# Antibody substitutions at the surface of an ASCH domain

A loop arginine, ringed by light-chain aspartates in the starting design, is the most distinctive residue of this site. The target is an ASCH domain-containing protein, and the binder is an antibody Fv. All structures and outcomes here are model predictions, not experimental results.

Target sequence: MTSPAGQQRPLRAFTVHQPYAWSIVHGTKNVENRTRNIAGQYRGLVAIHAGKTFDPTALDFVRDQGDHPPTEPALLRGHIIGVVELVDVTHHHPSSWALPDHLHLVLVNPRPLPTPLPYRGALGLWTPAADTAAAIHAQLRS

Starting design: VH: QVQLVETGGGLVQPGGSLRLSCEASEIKIRLGDVTWVRQAPGKGLEWVSLISPGRGKLLSDSLKGRFTVSRDNSKNTMNLEMNSLRAGDTAVYYCARNIDEDNPAMDVWGQGTTVTVSS VL: AIQLTQSPSSLSASVGDRVTITCQATHDISDAINWYQQKPGKAPKLLIYDADDLYTGVPSRFSGSGFGTTFTFTISSLQPEDIATYFCHQTYRYPYIFGPGTKVEIK

A model of the two together, with the target as the first chain:
Amino acid sequence: MTSPAGQQRPLRAFTVHQPYAWSIVHGTKNVENRTRNIAGQYRGLVAIHAGKTFDPTALDFVRDQGDHPPTEPALLRGHIIGVVELVDVTHHHPSSWALPDHLHLVLVNPRPLPTPLPYRGALGLWTPAADTAAAIHAQLRS
Amino acid sequence: QVQLVETGGGLVQPGGSLRLSCEASEIKIRLGDVTWVRQAPGKGLEWVSLISPGRGKLLSDSLKGRFTVSRDNSKNTMNLEMNSLRAGDTAVYYCARNIDEDNPAMDVWGQGTTVTVSS
Amino acid sequence: AIQLTQSPSSLSASVGDRVTITCQATHDISDAINWYQQKPGKAPKLLIYDADDLYTGVPSRFSGSGFGTTFTFTISSLQPEDIATYFCHQTYRYPYIFGPGTKVEIK
């Protein structure tokens, strides 16, 4: 994704509880559910930040999707763990990951970072510091 | 504005049952994590249970088998069914809602409903 | 399981004093600590989340800090309306427990 005239937007990120973050990057999770449009008009690369919190209520749902994340102690928290491409925000995505009455951030092309980066998250769609964004891009070129 | 209201508290004998309800206004209860927290007289806060939009439920290990949490989306309520009540269950029961999907800190609280288990 | 302690269990201070409360976790919980105020007869009220983020509408005299196992909550200039019990709350790992509370009184 590029703007007209070839300019690049800054890399953005959002925070996801484990094990959902693992499922986006390593599993099959192709939709992120939000109650409001945190992305606005942004489309393009998004870093996936695994937040500090493990959501045990997610386990049955994740397993029902066919994903098998590592056990809780093996899941990274407080790290940027991969990137995806945010391609759409819609209400009625057919994915089995899509919850009713939510906006669906549609995610494609997951790429795990070979070396996840410790990083403190924030709410909504946020922007990593410039040096962190550069480190992410460098890992993706390898 | 956004409000949570607990009902269903009262006096009950040991071994009895009660059903607490938490009704939300100005928000859809099915769109966020909702939590029961209790506070015994003169004591601290104790997490009891949680229900999430994906229908996941968690219950404190010490209360499994006696308490059940559920959500009724048509009434916009979360319910706590309490069975085999004991004196140690005497408390004010609060419901609370998380900031949003990203953060389990609880920014909306009800005023609480009092359960007294007395022989 | 993660356990939390708070110190002191109670304190008395004068209006205008700086008040500091410590919460300690048995495990590294990153910055996954929140702070609540509870006035007598009222429900808890969120003041601080994620160790140092001030919740919307909370006066700036309240602050928090810490990472890992030791966290502090500070009232920079105690006001009469700050008489309350203050609880820390960890959200790193189930069960998401509360600390035992610190009662703050005015001399």

Numbering is sequential along each chain. Each design is built on and compared with the template, the best design so far.

## Charged light-chain contacts

Design 1 makes light-chain p.Asp31Gly, removing salt bridges to target Lys52 and Arg120. Under this substitution, predicted binding is worse. No reliable pose emerges, so this template may depend on those charge pairs.

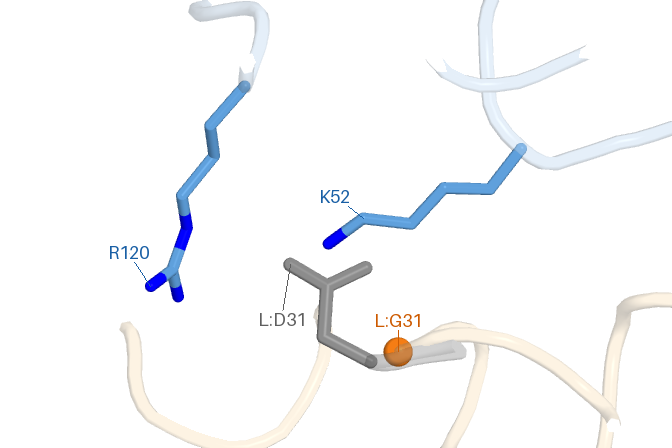
Light-chain p.Asp31Gly near target Lys52 and Arg120, with the old side chain gray, the new one orange and target residues blue. In every panel, a dashed line is a polar contact in that particular model; a bond that most other predictions lack is treated as absent in the text.

Light-chain Arg93 pairs with target Glu72 but lies near the like-charged target Arg77. Design 2, p.Arg93Thr, is likely on par with the template. Threonine hydrogen-bonds to both, perhaps trading lost attraction for relieved repulsion.

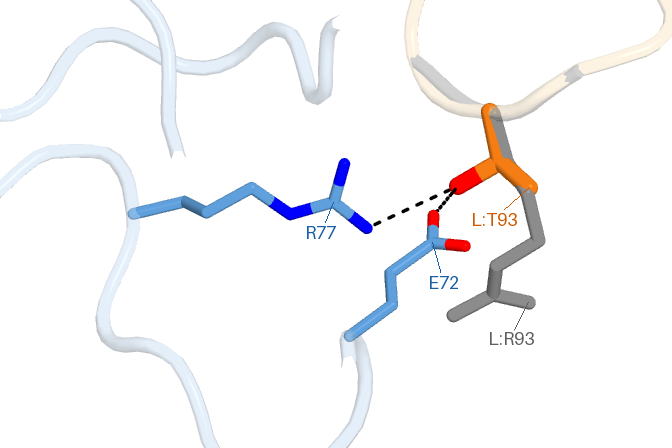
Light-chain p.Arg93Thr with target Glu72 and Arg77.

## The heavy-chain loops

Design 3 makes heavy-chain p.Leu31Arg, where leucine rests against target Asp101. In silico, it looks like an even trade. Arginine reaches target Thr35, Asp101 and His102 with hydrogen bonds and packing, which bring no evident gain.

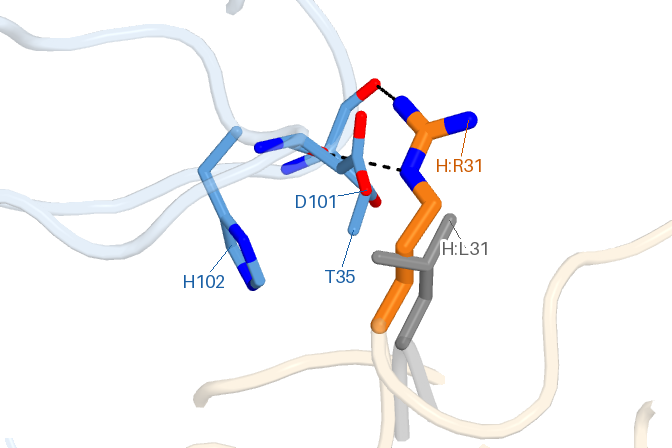
Heavy-chain p.Leu31Arg with target Thr35, Asp101 and His102.

Design 4, heavy-chain p.Ser52Ala, removes a hydrogen bond to target Thr57. Next to the template, it is predicted to bind about equally well. Alanine still contacts Thr57, suggesting that the hydroxyl is dispensable.

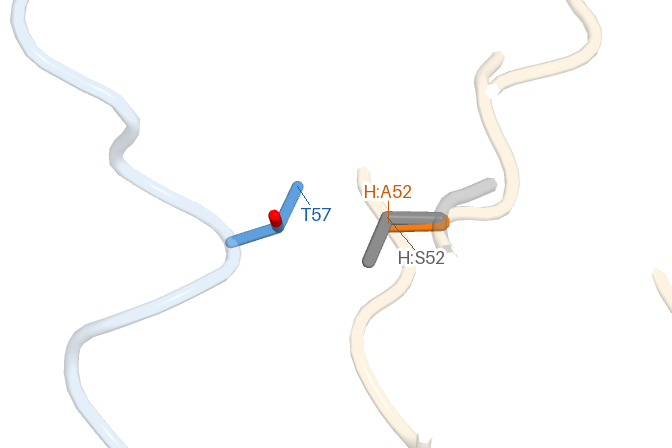
Heavy-chain p.Ser52Ala with target Thr57.

Design 5 makes heavy-chain p.Asp102Ala. The aspartate forms a salt bridge with target Arg34 and hydrogen-bonds to target His17 and Gly124. Predicted affinity increases, and this design becomes the template. Alanine keeps the backbone bond to His17 and packs against target Thr15, while heavy-chain Ile99 gains contact with target Leu123. The carboxylate may have cost more to strip of water than its bonds repaid.

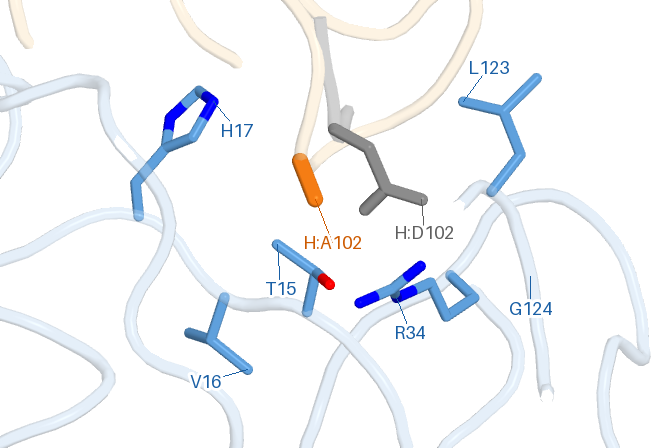
Heavy-chain p.Asp102Ala with target Thr15, His17, Arg34 and Gly124.

Design 6 makes heavy-chain p.Ser52His, where serine now only grazes target Thr57. In the model, it seems to bind less strongly than the template. Histidine reaches target Tyr20 and Asp55, but CDR-H3 loses bonds to target Arg34 and His17. The ring may be too bulky where serine and alanine fit.

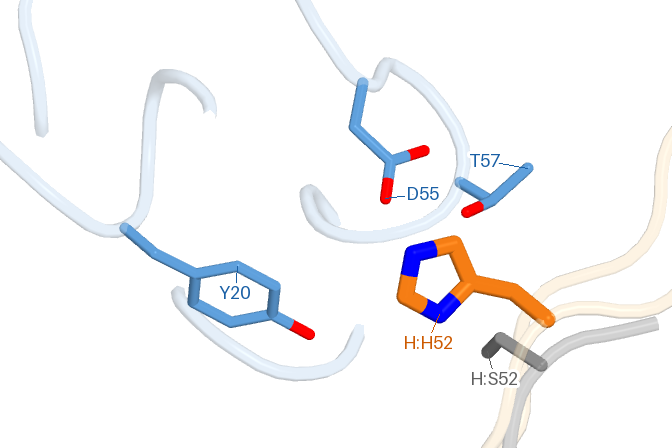
Heavy-chain p.Ser52His with target Tyr20, Asp55 and Thr57.

## Loops of both chains

Design 7 combines heavy-chain p.Gly56Thr and p.Ile99Trp with light-chain p.Asp50Glu and p.Tyr92Trp. The original residues touch target Thr57 (faintly), Leu123, Lys52 with Arg120, and Arg77, respectively. Under these substitutions, predicted binding is far worse. The pose shifts: heavy-chain Trp99 hardly meets Leu123, and light-chain Glu50 keeps Lys52 but loses Arg120. Added bulk may be responsible, though no substitution can be singled out.

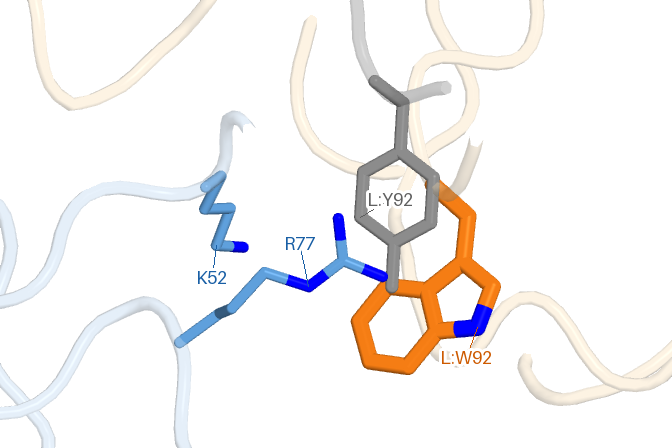
Light-chain p.Tyr92Trp with target Lys52 and Arg77.

Light-chain Tyr92 lies against target Arg77 and bonds to it through the backbone. Design 8, p.Tyr92Arg, is likely a poorer binder than the template. Both contacts persist, but a positive charge replaces the ring beside Arg77, probably a less suitable partner.

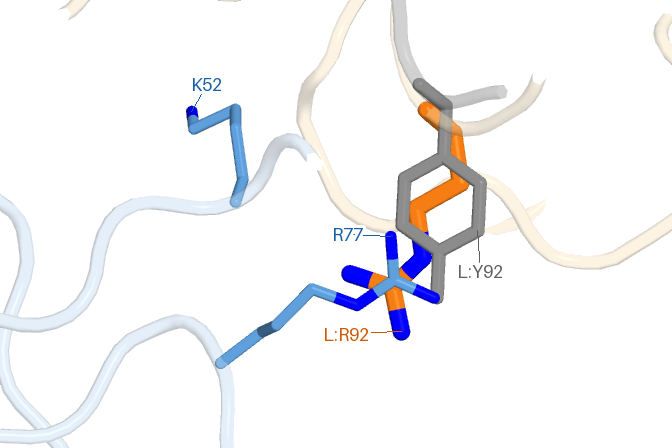
Light-chain p.Tyr92Arg with target Lys52 and Arg77.

Design 9 combines heavy-chain p.Ser52Arg and p.Asp100Lys with light-chain p.Asp52Ser and p.Asp53Glu. The serine skims target Thr57, the heavy-chain aspartate pairs with target Arg34, and the light-chain aspartates pair with target Arg120. In silico, this looks like a major downgrade. No dependable pose is found, plausibly because the set removes negative charge facing target arginines and adds positive charge.

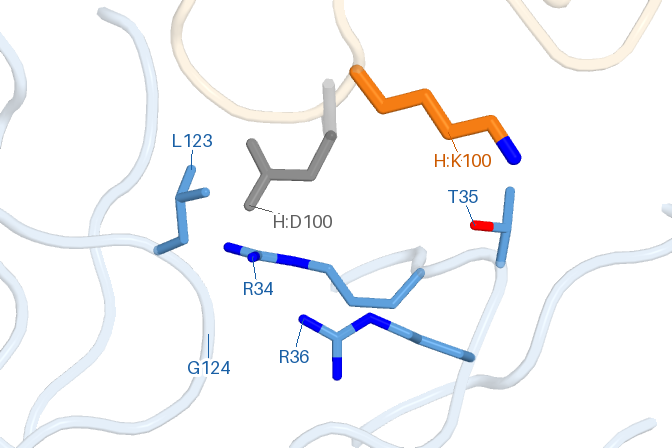
Heavy-chain p.Asp100Lys with target Arg34, Thr35 and Arg36.

## Around target Asp55 and Leu123

Design 10 makes heavy-chain p.Asp33Tyr, replacing an acid close to target Asp55. Next to the template, it is predicted to bind far better, and it becomes the new template. Tyrosine packs against Asp55 and hydrogen-bonds to it, apparently turning repulsion into attraction.

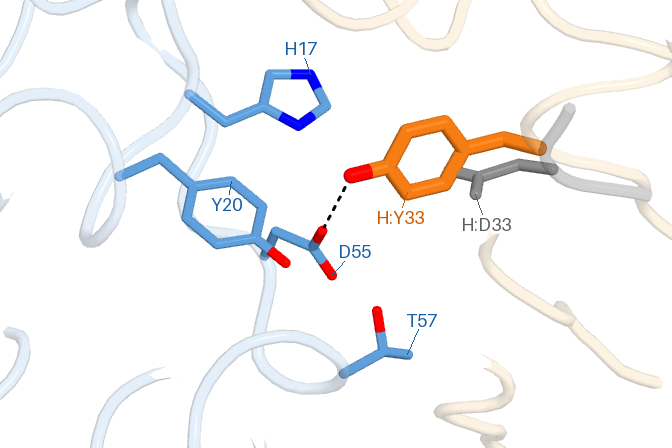
Heavy-chain p.Asp33Tyr with target His17, Tyr20, Asp55 and Thr57.

Design 11 combines heavy-chain p.Tyr33Phe and p.Leu50Ile with light-chain p.Tyr49Thr and p.Asp53Gly. The original residues contact target Asp55, Thr57 (faintly), Leu123 and Arg120, respectively. Affinity is expected to fall sharply. Phenylalanine keeps the packing on Asp55 without the hydrogen bond, and both light-chain positions lose steady contact. Any of these losses could contribute.

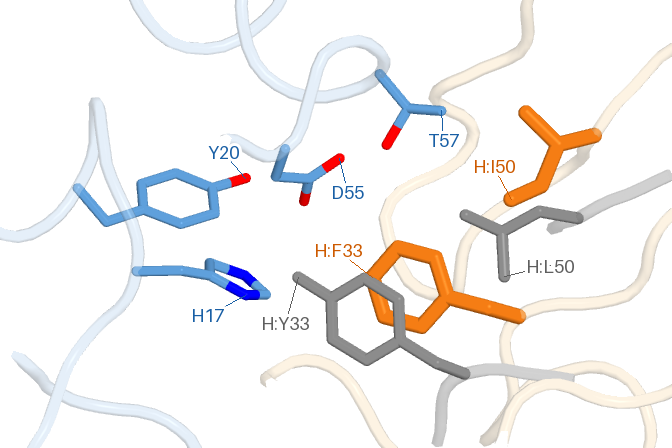
Heavy-chain p.Tyr33Phe and p.Leu50Ile with target Tyr20, Asp55 and Thr57.

Design 12 combines heavy-chain p.Pro53Asn and p.Asn103Tyr with light-chain p.Asp31Gly and p.Arg93Asn. The original residues touch target His102, Leu123, Lys52 with Arg120, and Glu72 (faintly), respectively. In the model, it seems to bind more strongly, and all four substitutions enter the template.

Heavy-chain Tyr103 packs against target Thr15, Ala122 and Leu123 and bonds to the backbone of Gly121 and Ala122. Heavy-chain Asn53 hydrogen-bonds to target His102, and light-chain Asn93 to target Arg77. Light-chain Asp50 gains a salt bridge to Arg120, perhaps compensating for p.Asp31Gly, which was unfavorable alone in design 1. Credit cannot be divided among the four.

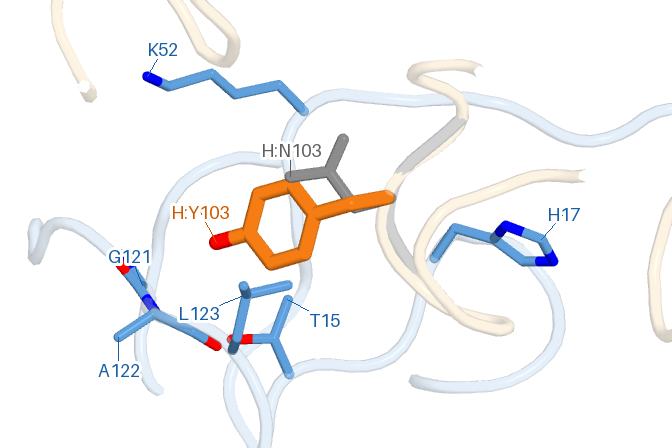
Heavy-chain p.Asn103Tyr with target Thr15, Gly121, Ala122 and Leu123.

## The flanking loops

Design 13 makes light-chain p.Tyr55His, at a position without steady target contact. Under this substitution, predicted binding is essentially unaffected. Histidine also makes no lasting contact, which probably explains the tolerance.

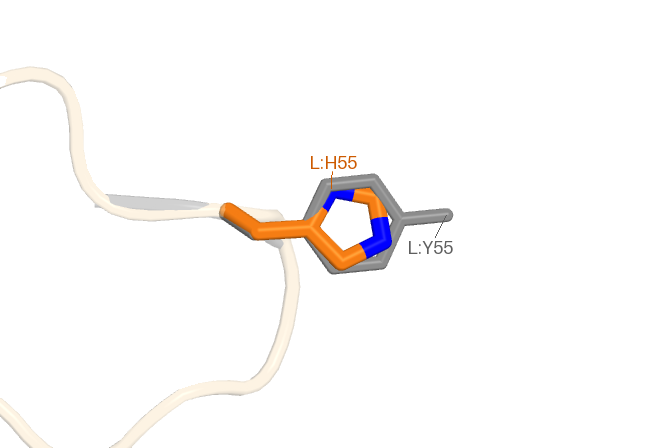
Light-chain p.Tyr55His, with no target residue close enough to be drawn.

Light-chain Tyr92 packs against target Arg77, and its backbone bonds to target Phe54 and Arg77. Design 14, p.Tyr92Asp, is likely a poorer binder than the template. Aspartate forms a salt bridge with Arg77 but sits near target Glu72, and light-chain Asp50 loses target Arg120. With both charges disfavored, this position appears to prefer the neutral ring.

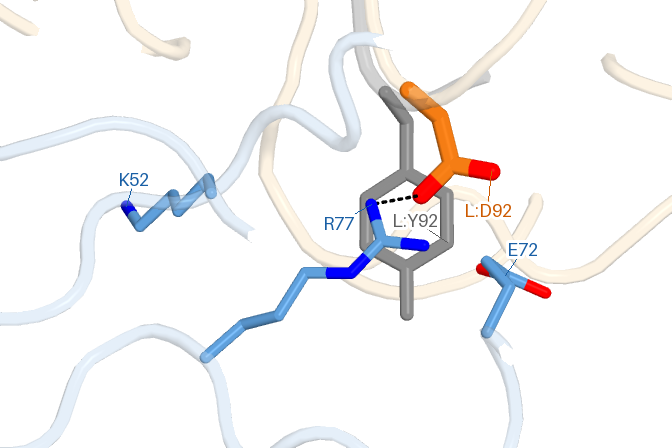
Light-chain p.Tyr92Asp with target Lys52, Glu72 and Arg77.

Design 15 makes heavy-chain p.Gly32His, where glycine just brushes target Thr35. In silico, it looks like a downgrade. Histidine packs against Thr35 while heavy-chain Arg30 and Glu101 lose their packing there, suggesting that it displaces its neighbors.

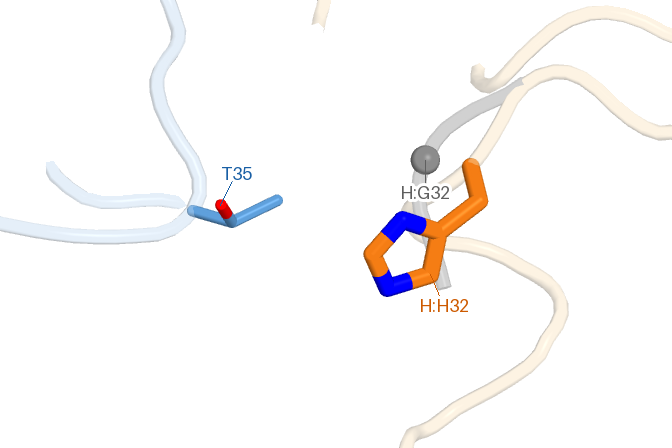
Heavy-chain p.Gly32His with target Thr35.

Design 16 combines heavy-chain p.Arg30Tyr, p.Gly54Lys, p.Gly56Pro and p.Pro104Tyr. The arginine contacts target Thr35 and Asp101, the glycines graze target Leu99 and Thr57, and the proline rests on target Thr53. Next to the template, this variant is predicted to bind far worse. The lysine and tyrosines find new contacts, but heavy-chain Asn53 loses target His102 and heavy-chain Asp100 loses target Arg34. Replacing glycines and a proline may reshape the loops, though the cause is not isolated.

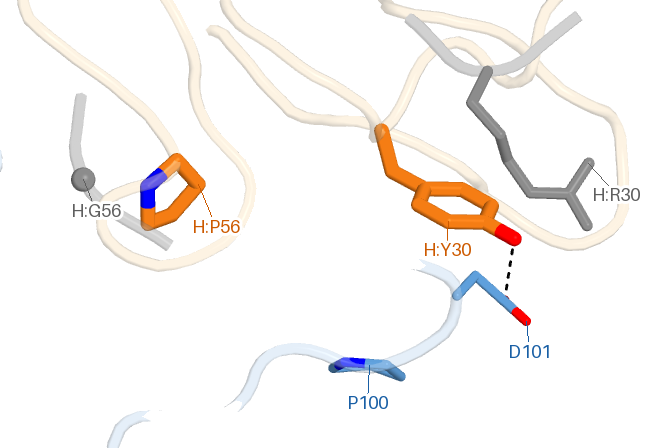
Heavy-chain p.Arg30Tyr and p.Gly56Pro with target Pro100 and Asp101, the old binder laid onto the new pose.

Design 17 makes light-chain p.Tyr96Leu. The tyrosine lies against target Thr53 and bonds to the backbone of target Phe54. Affinity is expected to stay about the same, and the template stands. Leucine makes no steady contact, and the contacts do not explain why this loss is tolerated.

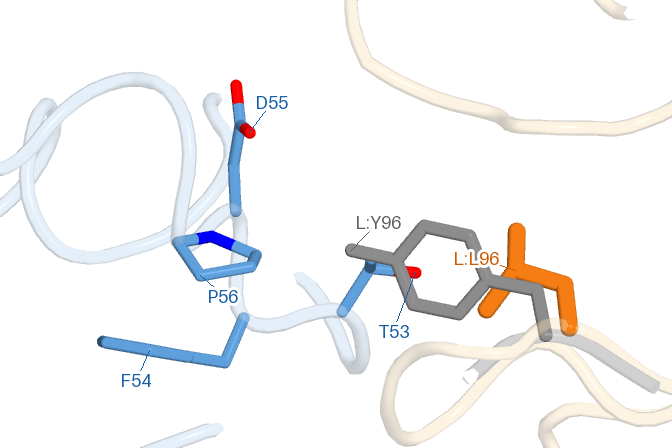
Light-chain p.Tyr96Leu with target Thr53, Phe54, Asp55 and Pro56.

## The complete interface

Design 12 is the best overall, with a confidently modelled interface and far better predicted binding than the start. It carries heavy-chain p.Asp33Tyr, p.Pro53Asn, p.Asp102Ala and p.Asn103Tyr, and light-chain p.Asp31Gly and p.Arg93Asn.

Final design: VH: QVQLVETGGGLVQPGGSLRLSCEASEIKIRLGYVTWVRQAPGKGLEWVSLISNGRGKLLSDSLKGRFTVSRDNSKNTMNLEMNSLRAGDTAVYYCARNIDEAYPAMDVWGQGTTVTVSS VL: AIQLTQSPSSLSASVGDRVTITCQATHDISGAINWYQQKPGKAPKLLIYDADDLYTGVPSRFSGSGFGTTFTFTISSLQPEDIATYFCHQTYNYPYIFGPGTKVEIK

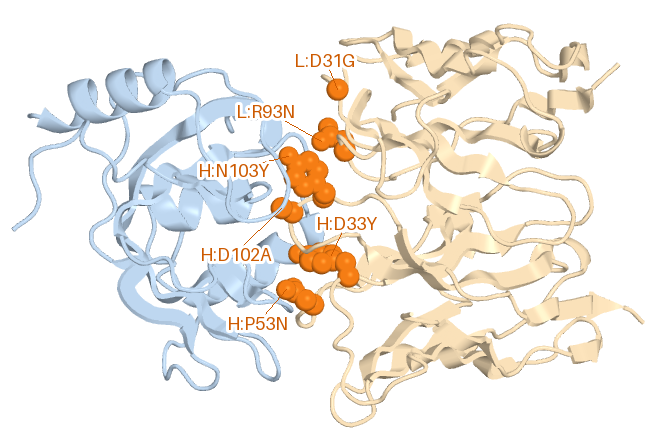
The final complex, target pale blue and binder pale orange, with side chains that differ from the start as orange spheres.

The predictions favor tyrosine at heavy-chain 33, facing target Asp55, and alanine at heavy-chain 102, against target Thr15. Each improves predicted binding as a single substitution for aspartate. They also favor keeping light-chain Tyr92 against target Arg77.

Evidence from combined substitutions is less direct. It supports heavy-chain Ile99 and Tyr103 and light-chain Tyr49 around target Leu123, and asparagines at heavy-chain 53 and light-chain 93 as hydrogen-bonding partners. It also supports acids opposite the basic residues: light-chain Asp50, Asp52 and Asp53 at the target's Lys52 and Arg120 patch, and heavy-chain Asp100 at target Arg34.

The predictions disfavor bulk at heavy-chain 32 and 52, either charge at light-chain 92, an acid facing target Asp55, and uncompensated loss of the salt bridges to target Lys52 and Arg120.